# Tuning an antibody against Cas2

The target is the CRISPR-associated endoribonuclease Cas2 from Alphaproteobacteria.

Target sequence (its residues carry no prefix): MAYFVVSYDLQDEKDYPELWEEMDRLKAVKCLLSMYLVELNSTAKDVREHLSSYIDQDDRLMVIEFSKKPSYQKALAGTNNWVNPRFN

Starting antibody Fv (H: for heavy, L: for light, each chain numbered sequentially): VH: QVQLLQSGAELVRPGSSVKISCKASGYDFTRSDMHWVKQRPGQGLEWIGQILPFKDNTHYNGNFRDKATLTADKSSSTAYMHLSSLTSEDSAVYFCARAIPLDQDSTYWGQGTLVTVSA VL: DIQMTQSPASLSVSVGETVTITCRASENIYNQLIWYQQKQGKSPQLLVYAASNLKDGVPSRFSGSGSGTQYSLKINSLQSEDFGSYYCQHYGSFLWTFGAGTKLEIK

Predicted complex (target, then binder):
Amino acid sequence: MAYFVVSYDLQDEKDYPELWEEMDRLKAVKCLLSMYLVELNSTAKDVREHLSSYIDQDDRLMVIEFSKKPSYQKALAGTNNWVNPRFN
Amino acid sequence: QVQLLQSGAELVRPGSSVKISCKASGYDFTRSDMHWVKQRPGQGLEWIGQILPFKDNTHYNGNFRDKATLTADKSSSTAYMHLSSLTSEDSAVYFCARAIPLDQDSTYWGQGTLVTVSA
Amino acid sequence: DIQMTQSPASLSVSVGETVTITCRASENIYNQLIWYQQKQGKSPQLLVYAASNLKDGVPSRFSGSGSGTQYSLKINSLQSEDFGSYYCQHYGSFLWTFGAGTKLEIK
């Protein structure tokens, strides 16, 4: 299992309900307005390629694998519940 | 309960084409990958390609790009594979298999469809 | 493309013996590896996922191990119902690559 940050810039405030549903299926937590944290048995390349199916060609997407406890301030609700069990 | 039911055996002539189906039930058809796999008699498993029915995203083994075409009908939850320009090398059992994207702790396989190409 | 080299191609062994089947990947595959059992005339059945996790309902005499480029399936106290073919599979976001298979025959 590995941890990933998923960050995106989506064009023109389009609605992406299928992307949000996919993030829920992956049990990702939205930690900032354009940022998710997720734990998967995968690679950053594979996660990016899969999520590319849910966005338009002009949207921006970055996926970063990490292993150290993230440091954050005023993250969205649910972030502590995701982070604390994984780094305690 | 996940089920994949494939169409029945096909006996076809060289140079013709065949379309085999894989009807899915028991899961969200549009959000899972459907893979197709070839197995010649007494031989191993050979990956043909994958489709994600959500936007009909497809990826192929390069050896099959000019041989196989994958499609999906979301309204009937059915995946299809079209094989063209058939030769004796295409005689095989063809499987469909469902995988959950990025969470491949469970794959589900159809029963297989025998295709026989005979002069 | 990632290549999977599976060995041995076949084995003939007695009930009660221990068997090890190996797969070598051409590069690090980060434990993205599945082991299947296939009985003649049947679809492949998943035994092990993520290299080492036993699927629910699979007997505990099966175990997967390895990391990086080297992976193994071990069968302890082999039973008569264990004969058949075994395949490793690497997976990415879209691509599947199978090993050539190991035919396990019970003496």

All structures and effects on binding here are computed, not measured, and reflect how a structure prediction model judges the interface.

## Round 1: What does H:Arg31→Tyr + L:Phe94→Thr do?

The pair is predicted to be harmful, so the starting design remains the template. In CDR-H1, tyrosine still rests against Glu18 and Tyr54, but it has no charge to maintain arginine's salt bridge with Glu21. In CDR-L3, the small threonine only grazes Glu49, which phenylalanine lay against. Either loss could matter.

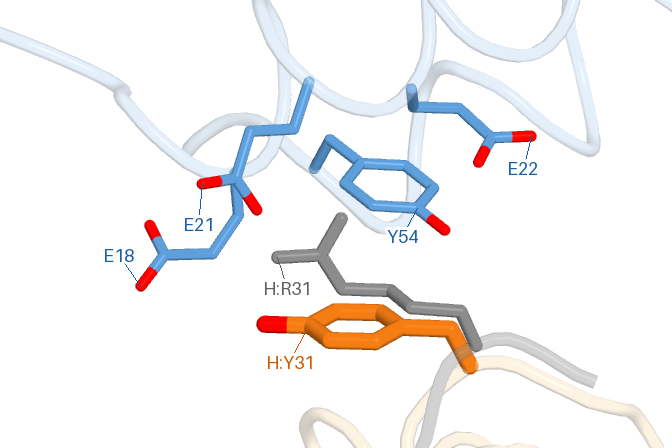
H:Arg31→Tyr beside Glu18, Glu21, Glu22 and Tyr54, with the old side chain gray, the new one orange and target residues blue. In every panel, a dashed line is a polar contact in that particular model; the text goes by what most predictions agree on, which may be fewer bonds.

## Round 2: How does H:Leu102→Asp + L:Gly92→His + L:Ser93→Phe fare?

The result is a large predicted loss, with no reliable pose. H:Leu102, in CDR-H3, normally nestles among Leu26, Leu40, Asp46, Val47 and His50, a largely greasy pocket that probably suits a carboxylate poorly. Meanwhile, L:Phe93 lacks serine's hydroxyl for bonding to Glu49, and L:His92 adds bulk near Asp46.

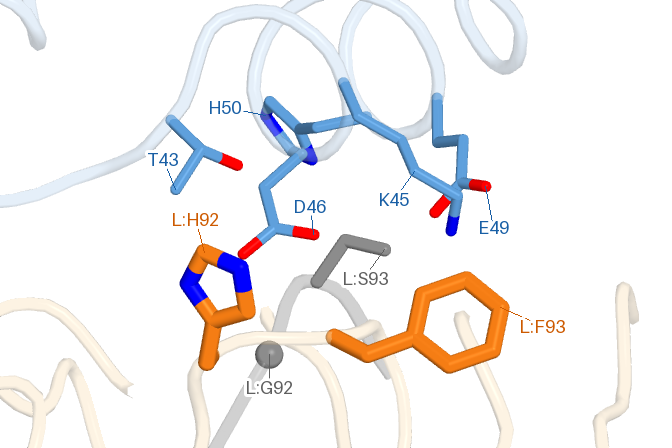
L:Ser93→Phe and L:Gly92→His overlaid on the template's pose, near Asp46, Glu49 and His50.

## Round 3: What about H:Lys55→His + H:Leu102→His + L:Gly92→Arg?

The calculation strongly disfavors this set and cannot place the antibody with confidence. H:Lys55 and L:Gly92 had only fleeting contacts, so suspicion falls on the polar histidine in leucine's pocket, though that change is not tested alone.

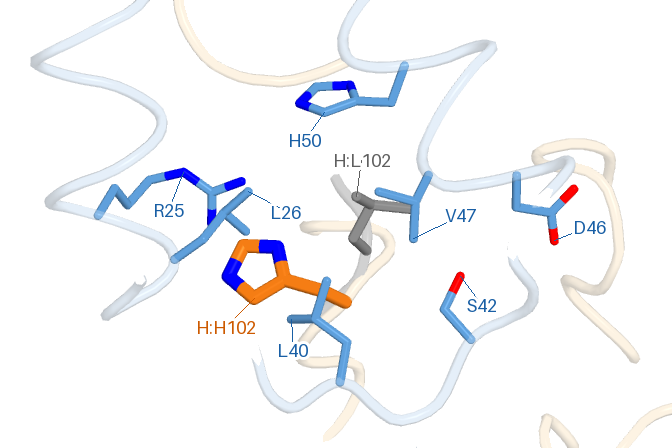
H:Leu102→His overlaid on the template's pose, among Leu26, Leu40, Val47 and His50.

## Round 4: Where does H:Phe54→Leu + H:Asp103→Met lead?

It brings a predicted gain and becomes the template. Leucine keeps the CDR-H2 contacts with Glu18 and Tyr54. In CDR-H3, aspartate only brushed Arg25, whereas methionine settles against Leu26, a plausible hydrophobic match. H:Lys55 also gains a salt bridge with Glu18, and H:Asn57 a hydrogen bond to Ser53, so the benefit may be partly indirect.

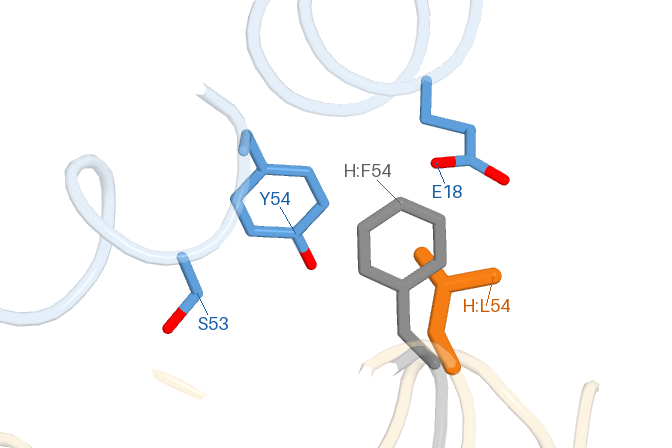
H:Phe54→Leu beside Glu18, Ser53 and Tyr54.

## Round 5: What follows from H:Leu54→Ile + H:Leu102→Gly + L:Gly92→Asn + L:Phe94→Trp?

The modelled interaction gets weaker, and the antibody binds in a different predicted pose. H:Gly102 has no side chain for the pocket and merely skims Met1. L:Trp94 moves in instead, contacting Leu26, Ser42, Asp46 and Val47 and hydrogen bonding to His50. L:Asn92 meets Ser42, while H:Ile54 leaves Glu18 and Tyr54. Refilling the pocket from another loop apparently does not compensate.

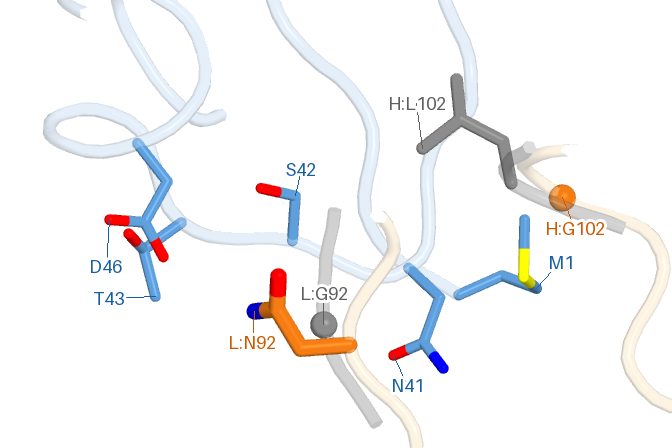
H:Leu102→Gly and L:Gly92→Asn, with the old binder overlaid on the new pose, showing Met1, Asn41, Ser42 and Asp46.

## Round 6: How does the complex take H:Pro101→Asn + L:Tyr30→Leu?

This pair is predicted to destabilize it severely, leaving no dependable pose. H:Pro101 lay against His50 and hydrogen bonded to Arg25 through its backbone. Asparagine could make that bond in principle, but proline's rigidity may be what holds CDR-H3 in shape. The CDR-L1 change also removes the ring that rested on Thr43.

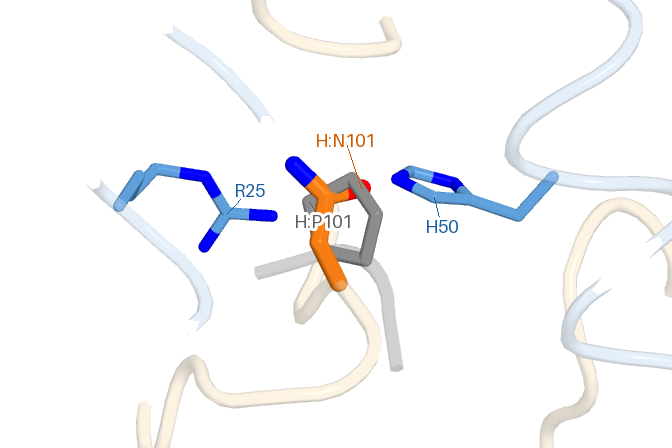
H:Pro101→Asn near Arg25 and His50.

## Round 7: What comes of H:Pro101→Ile + H:Leu102→Met + L:Ala50→Ser + L:Gly92→Glu?

These changes are predicted to be very harmful, and the pose is uncertain. Both CDR-H3 replacements are hydrophobic, but they are more flexible than the originals, so shape may count as much as greasiness. L:Glu92 could also be repelled by nearby Asp46. L:Ala50 had little contact to lose, only a brush with Asn41.

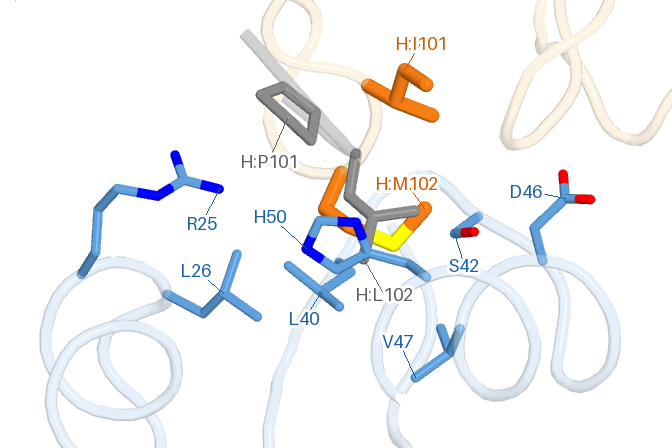
H:Leu102→Met and H:Pro101→Ile near Arg25, Leu26, Leu40, Val47 and His50.

## Round 8: What is the effect of H:Leu52→Tyr + H:Leu54→Val?

A steep predicted loss follows, without a trustworthy pose. Valine may be too short to reach Glu18 and Tyr54 as leucine did, while tyrosine adds bulk where H:Leu52 just skimmed Ser53 and Tyr54. The two effects cannot be separated.

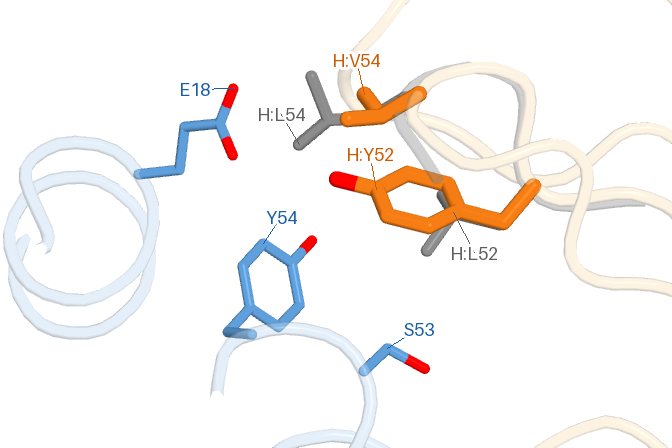
H:Leu52→Tyr and H:Leu54→Val overlaid on the template's pose, beside Glu18, Ser53 and Tyr54.

## Round 9: How does H:Ile100→Tyr + H:Met103→Phe + L:Phe94→Met compare?

The calculation disfavors it. Both new CDR-H3 rings only graze Arg25, and methionine's contact with Leu26 is gone. L:Met94 still lies against Glu49, but neighboring L:Ser93 loses its backbone hydrogen bond to Asp46 while picking up contact with His50. The extra aromatic bulk seems to find little useful surface.

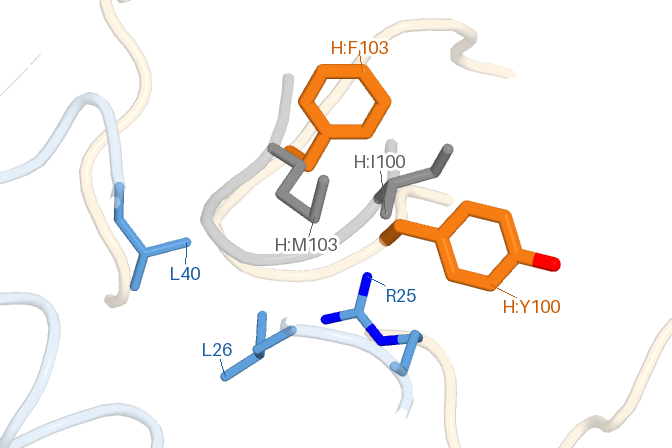
H:Met103→Phe and H:Ile100→Tyr near Arg25, Leu26 and Leu40.

## Round 10: What happens with H:Arg31→His + H:Lys55→Asn + L:Tyr30→His + L:Ser93→Tyr?

The modelled interaction weakens. The salt bridges from H:Arg31 to Glu21 and from H:Lys55 to Glu18 both vanish, though H:Asn55 bonds to the Ser53 backbone. L:His30 keeps the Thr43 contact, and L:Tyr93 spreads over Asp46, Glu49 and His50, trading a hydrogen bond to Glu49 for one to His50. The lost charge pairs probably outweigh that broader contact.

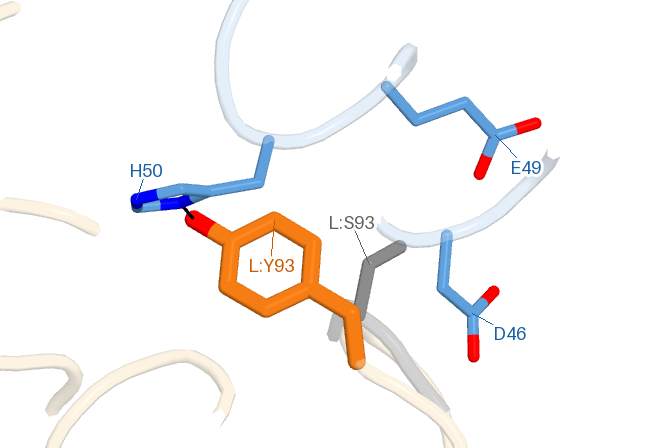
L:Ser93→Tyr beside Asp46, Glu49 and His50.

## Round 11: And H:Arg31→His + H:Leu54→Gln + H:Asn57→Gly + L:Ser93→Lys?

The predicted loss is large, and no convincing pose emerges. The heavy chain gives up the side chains that paired with Glu21, lay against Glu18 and Tyr54, and bonded to Ser53. L:Lys93 might seem a match for Asp46 and Glu49, but any benefit is hidden by the combined result.

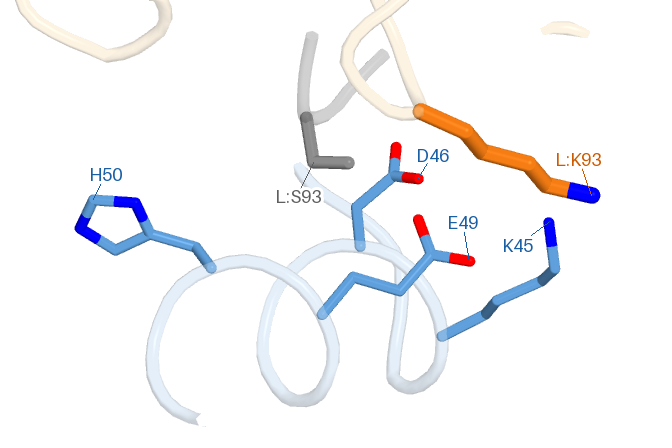
L:Ser93→Lys overlaid on the template's pose, near Lys45, Asp46, Glu49 and His50.

## Round 12: What does H:Lys55→Asn + H:Met103→Ser + L:Gln32→Arg + L:Gly92→Asn bring?

The set is predicted to destabilize the complex. H:Asn55 again swaps a salt bridge for a bond to the Ser53 backbone, and H:Ser103 lets go of Leu26. In CDR-L1, arginine lies against Ser42 where glutamine hydrogen bonded to Asp46. L:Asn92 contacts Asp46, and L:Ser93 exchanges its Glu49 bond for one to the Asp46 backbone. The heavy-chain losses are plausible causes.

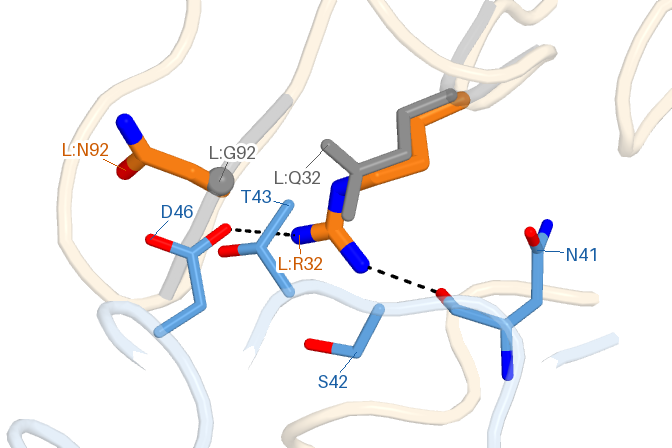
L:Gln32→Arg and L:Gly92→Asn near Asn41, Ser42, Thr43 and Asp46.

## Round 13: How is H:Leu52→Tyr + H:Asn57→Met judged?

It is predicted to be harmful. Tyrosine makes fuller contact with Tyr54, but methionine can only lean on Ser53, where asparagine formed a hydrogen bond. L:Ser93 also loses its hold on Asp46. The added packing apparently fails to repay the lost polar contacts.

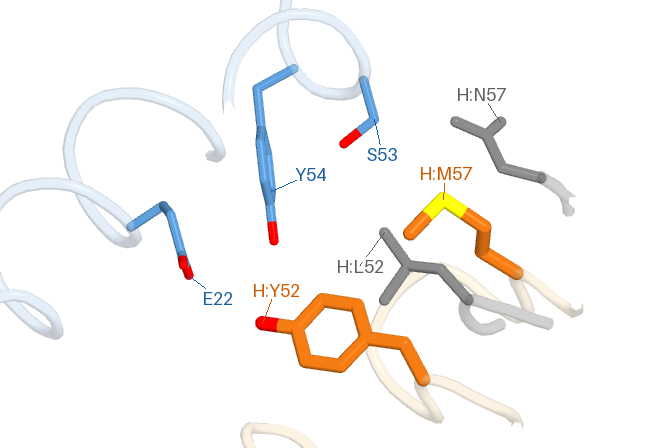
H:Leu52→Tyr and H:Asn57→Met near Glu22, Ser53 and Tyr54.

## Round 14: Does H:Arg31→Lys + L:Ser93→Asp make a difference?

The modelled interaction gets much weaker, with no settled pose. Aspartate puts a negative charge beside Asp46 and Glu49, serine's hydrogen-bond partners, so repulsion is a likely cause. Lysine keeps the charge at H:31 but may not reproduce arginine's reach toward Glu21.

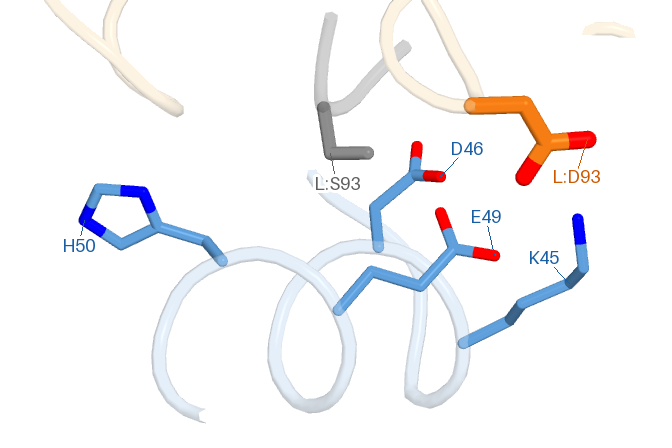
L:Ser93→Asp overlaid on the template's pose, near Asp46, Glu49 and His50.

## Round 15: What results from H:Leu52→Phe + H:Leu54→Phe + H:Lys55→Arg + L:Tyr91→Trp?

The calculation favors this set, which becomes the template. H:Arg55 forms a salt bridge with Asp56, replacing lysine's with Glu18, and lies along Tyr54 and Ile55, bonding to both backbones. Arginine's several hydrogen-bond donors suit such a site. H:Phe52 presses on Ser53 and Tyr54, and the restored H:Phe54 keeps Glu18 and Tyr54.

L:Trp91 loses tyrosine's bond to Asn41, but H:Gln104 gains one to that residue's backbone. H:Met103 leaves Leu26, and L:Ser93 trades Glu49 for the Asp46 backbone. The arginine network is an appealing explanation, though it is not isolated here.

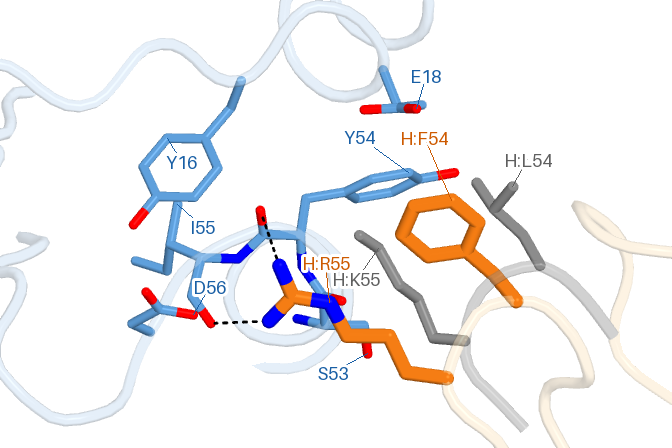
H:Lys55→Arg and H:Leu54→Phe near Glu18, Tyr54, Ile55 and Asp56.

## Round 16: Where does H:Arg55→Leu + L:Asn53→Leu leave things?

This is a predicted loss. H:Leu55 just rests on Ser53, without the salt bridge or backbone bonds, while H:Arg31 slips off Tyr54 and H:Phe52 off Ser53. Position L:53, in CDR-L2, hardly reaches Asn41 before or after, which points to the missing arginine as the likelier cause.

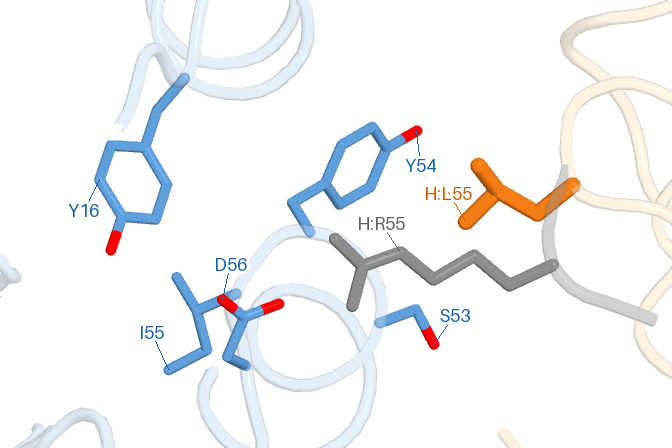
H:Arg55→Leu beside Ser53, Tyr54, Ile55 and Asp56.

## Round 17: How does H:Phe52→Leu + H:Leu102→Phe + L:Gln32→Arg turn out?

The trio is predicted to stabilize the complex and is carried forward as the template. H:Phe102 keeps Leu26, Val47 and His50, drops Asp46 and reaches Leu40 and Ser42, suggesting that a rigid hydrophobic ring fills the pocket well. L:Arg32 hydrogen bonds to Asn41 instead of Asp46. It also appeared in the disfavored round 12, so its value may depend on context.

H:Leu52 returns to a glancing contact, while H:His59 gains a hydrogen bond to Glu49 and H:Asn57 settles against Ser53. The H:Gln104 bond to Asn41, the L:Tyr30 contact with Thr43 and the L:Ser93 bond to the Asp46 backbone are lost.

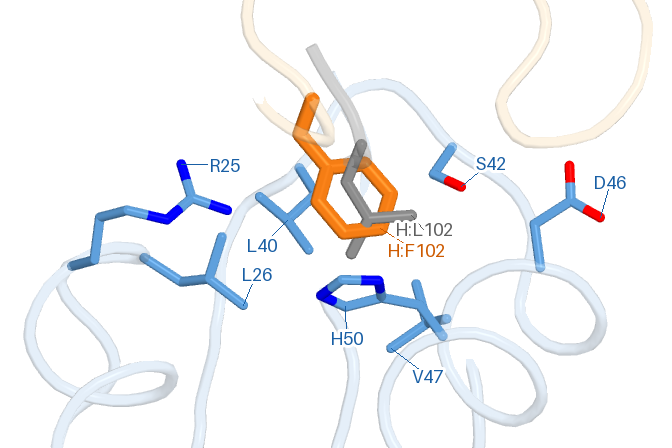
H:Leu102→Phe among Leu26, Leu40, Ser42, Val47 and His50.

## Round 18: What does H:Phe102→Ser + L:Phe94→Val do?

The calculation heavily disfavors the pair and finds no reliable pose. Serine is probably too small and polar for the pocket, and valine offers less surface than the ring that covered Asp46, Glu49 and His50.

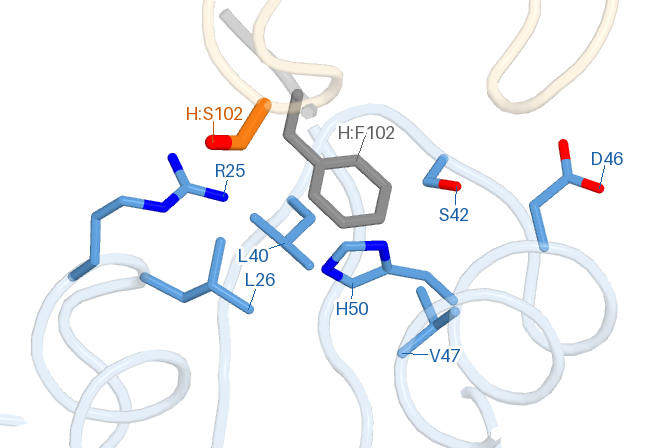
H:Phe102→Ser overlaid on the template's pose, among Leu26, Leu40, Val47 and His50.

## The final design

The round 17 template is the best overall, with a confidently modelled interface and a large predicted gain over the start. Its net changes are H:Lys55→Arg + H:Leu102→Phe + H:Asp103→Met + L:Gln32→Arg + L:Tyr91→Trp.

Final sequence: VH: QVQLLQSGAELVRPGSSVKISCKASGYDFTRSDMHWVKQRPGQGLEWIGQILPFRDNTHYNGNFRDKATLTADKSSSTAYMHLSSLTSEDSAVYFCARAIPFMQDSTYWGQGTLVTVSA VL: DIQMTQSPASLSVSVGETVTITCRASENIYNRLIWYQQKQGKSPQLLVYAASNLKDGVPSRFSGSGSGTQYSLKINSLQSEDFGSYYCQHWGSFLWTFGAGTKLEIK

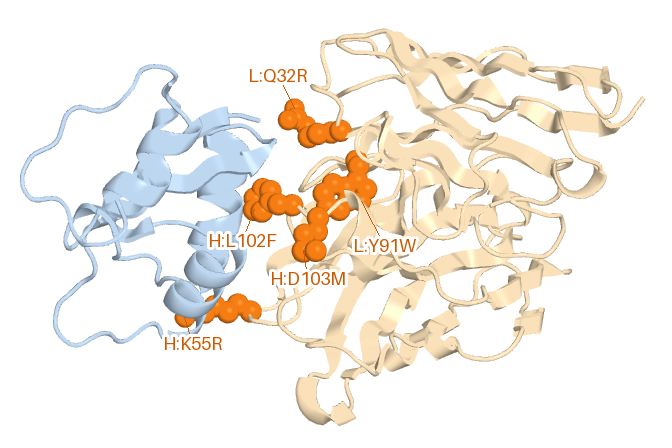
The whole final complex, with the target pale blue, the binder pale orange and side chains that differ from the start as orange spheres.

## What Cas2 wants from a binder

Every round combined changes, so these preferences are inferences. At the center, the predictions favor leucine or phenylalanine at H:102, in the pocket lined by Leu26, Leu40, Val47 and His50. Next to it, they favor keeping H:Pro101 against His50, with its backbone bonded to Arg25.

Around that core, they favor arginines at H:31 and H:55 to pair with Glu21 and Asp56, and phenylalanine or leucine at H:54 against Glu18 and Tyr54. Hydrogen-bonding side chains complete the rim: H:Asn57 for Ser53, H:His59 for Glu49 and L:Arg32 for Asn41. CDR-L3 does best with a small serine at L:93 beside Asp46 and phenylalanine at L:94 over Glu49 and His50.

The predictions argue against small, polar or charged residues at H:102, replacing H:Pro101, and removing the positive charges at H:31 and H:55. They also discourage acidic side chains near Asp46 and Glu49, and no design that replaced L:Gly92 was favored.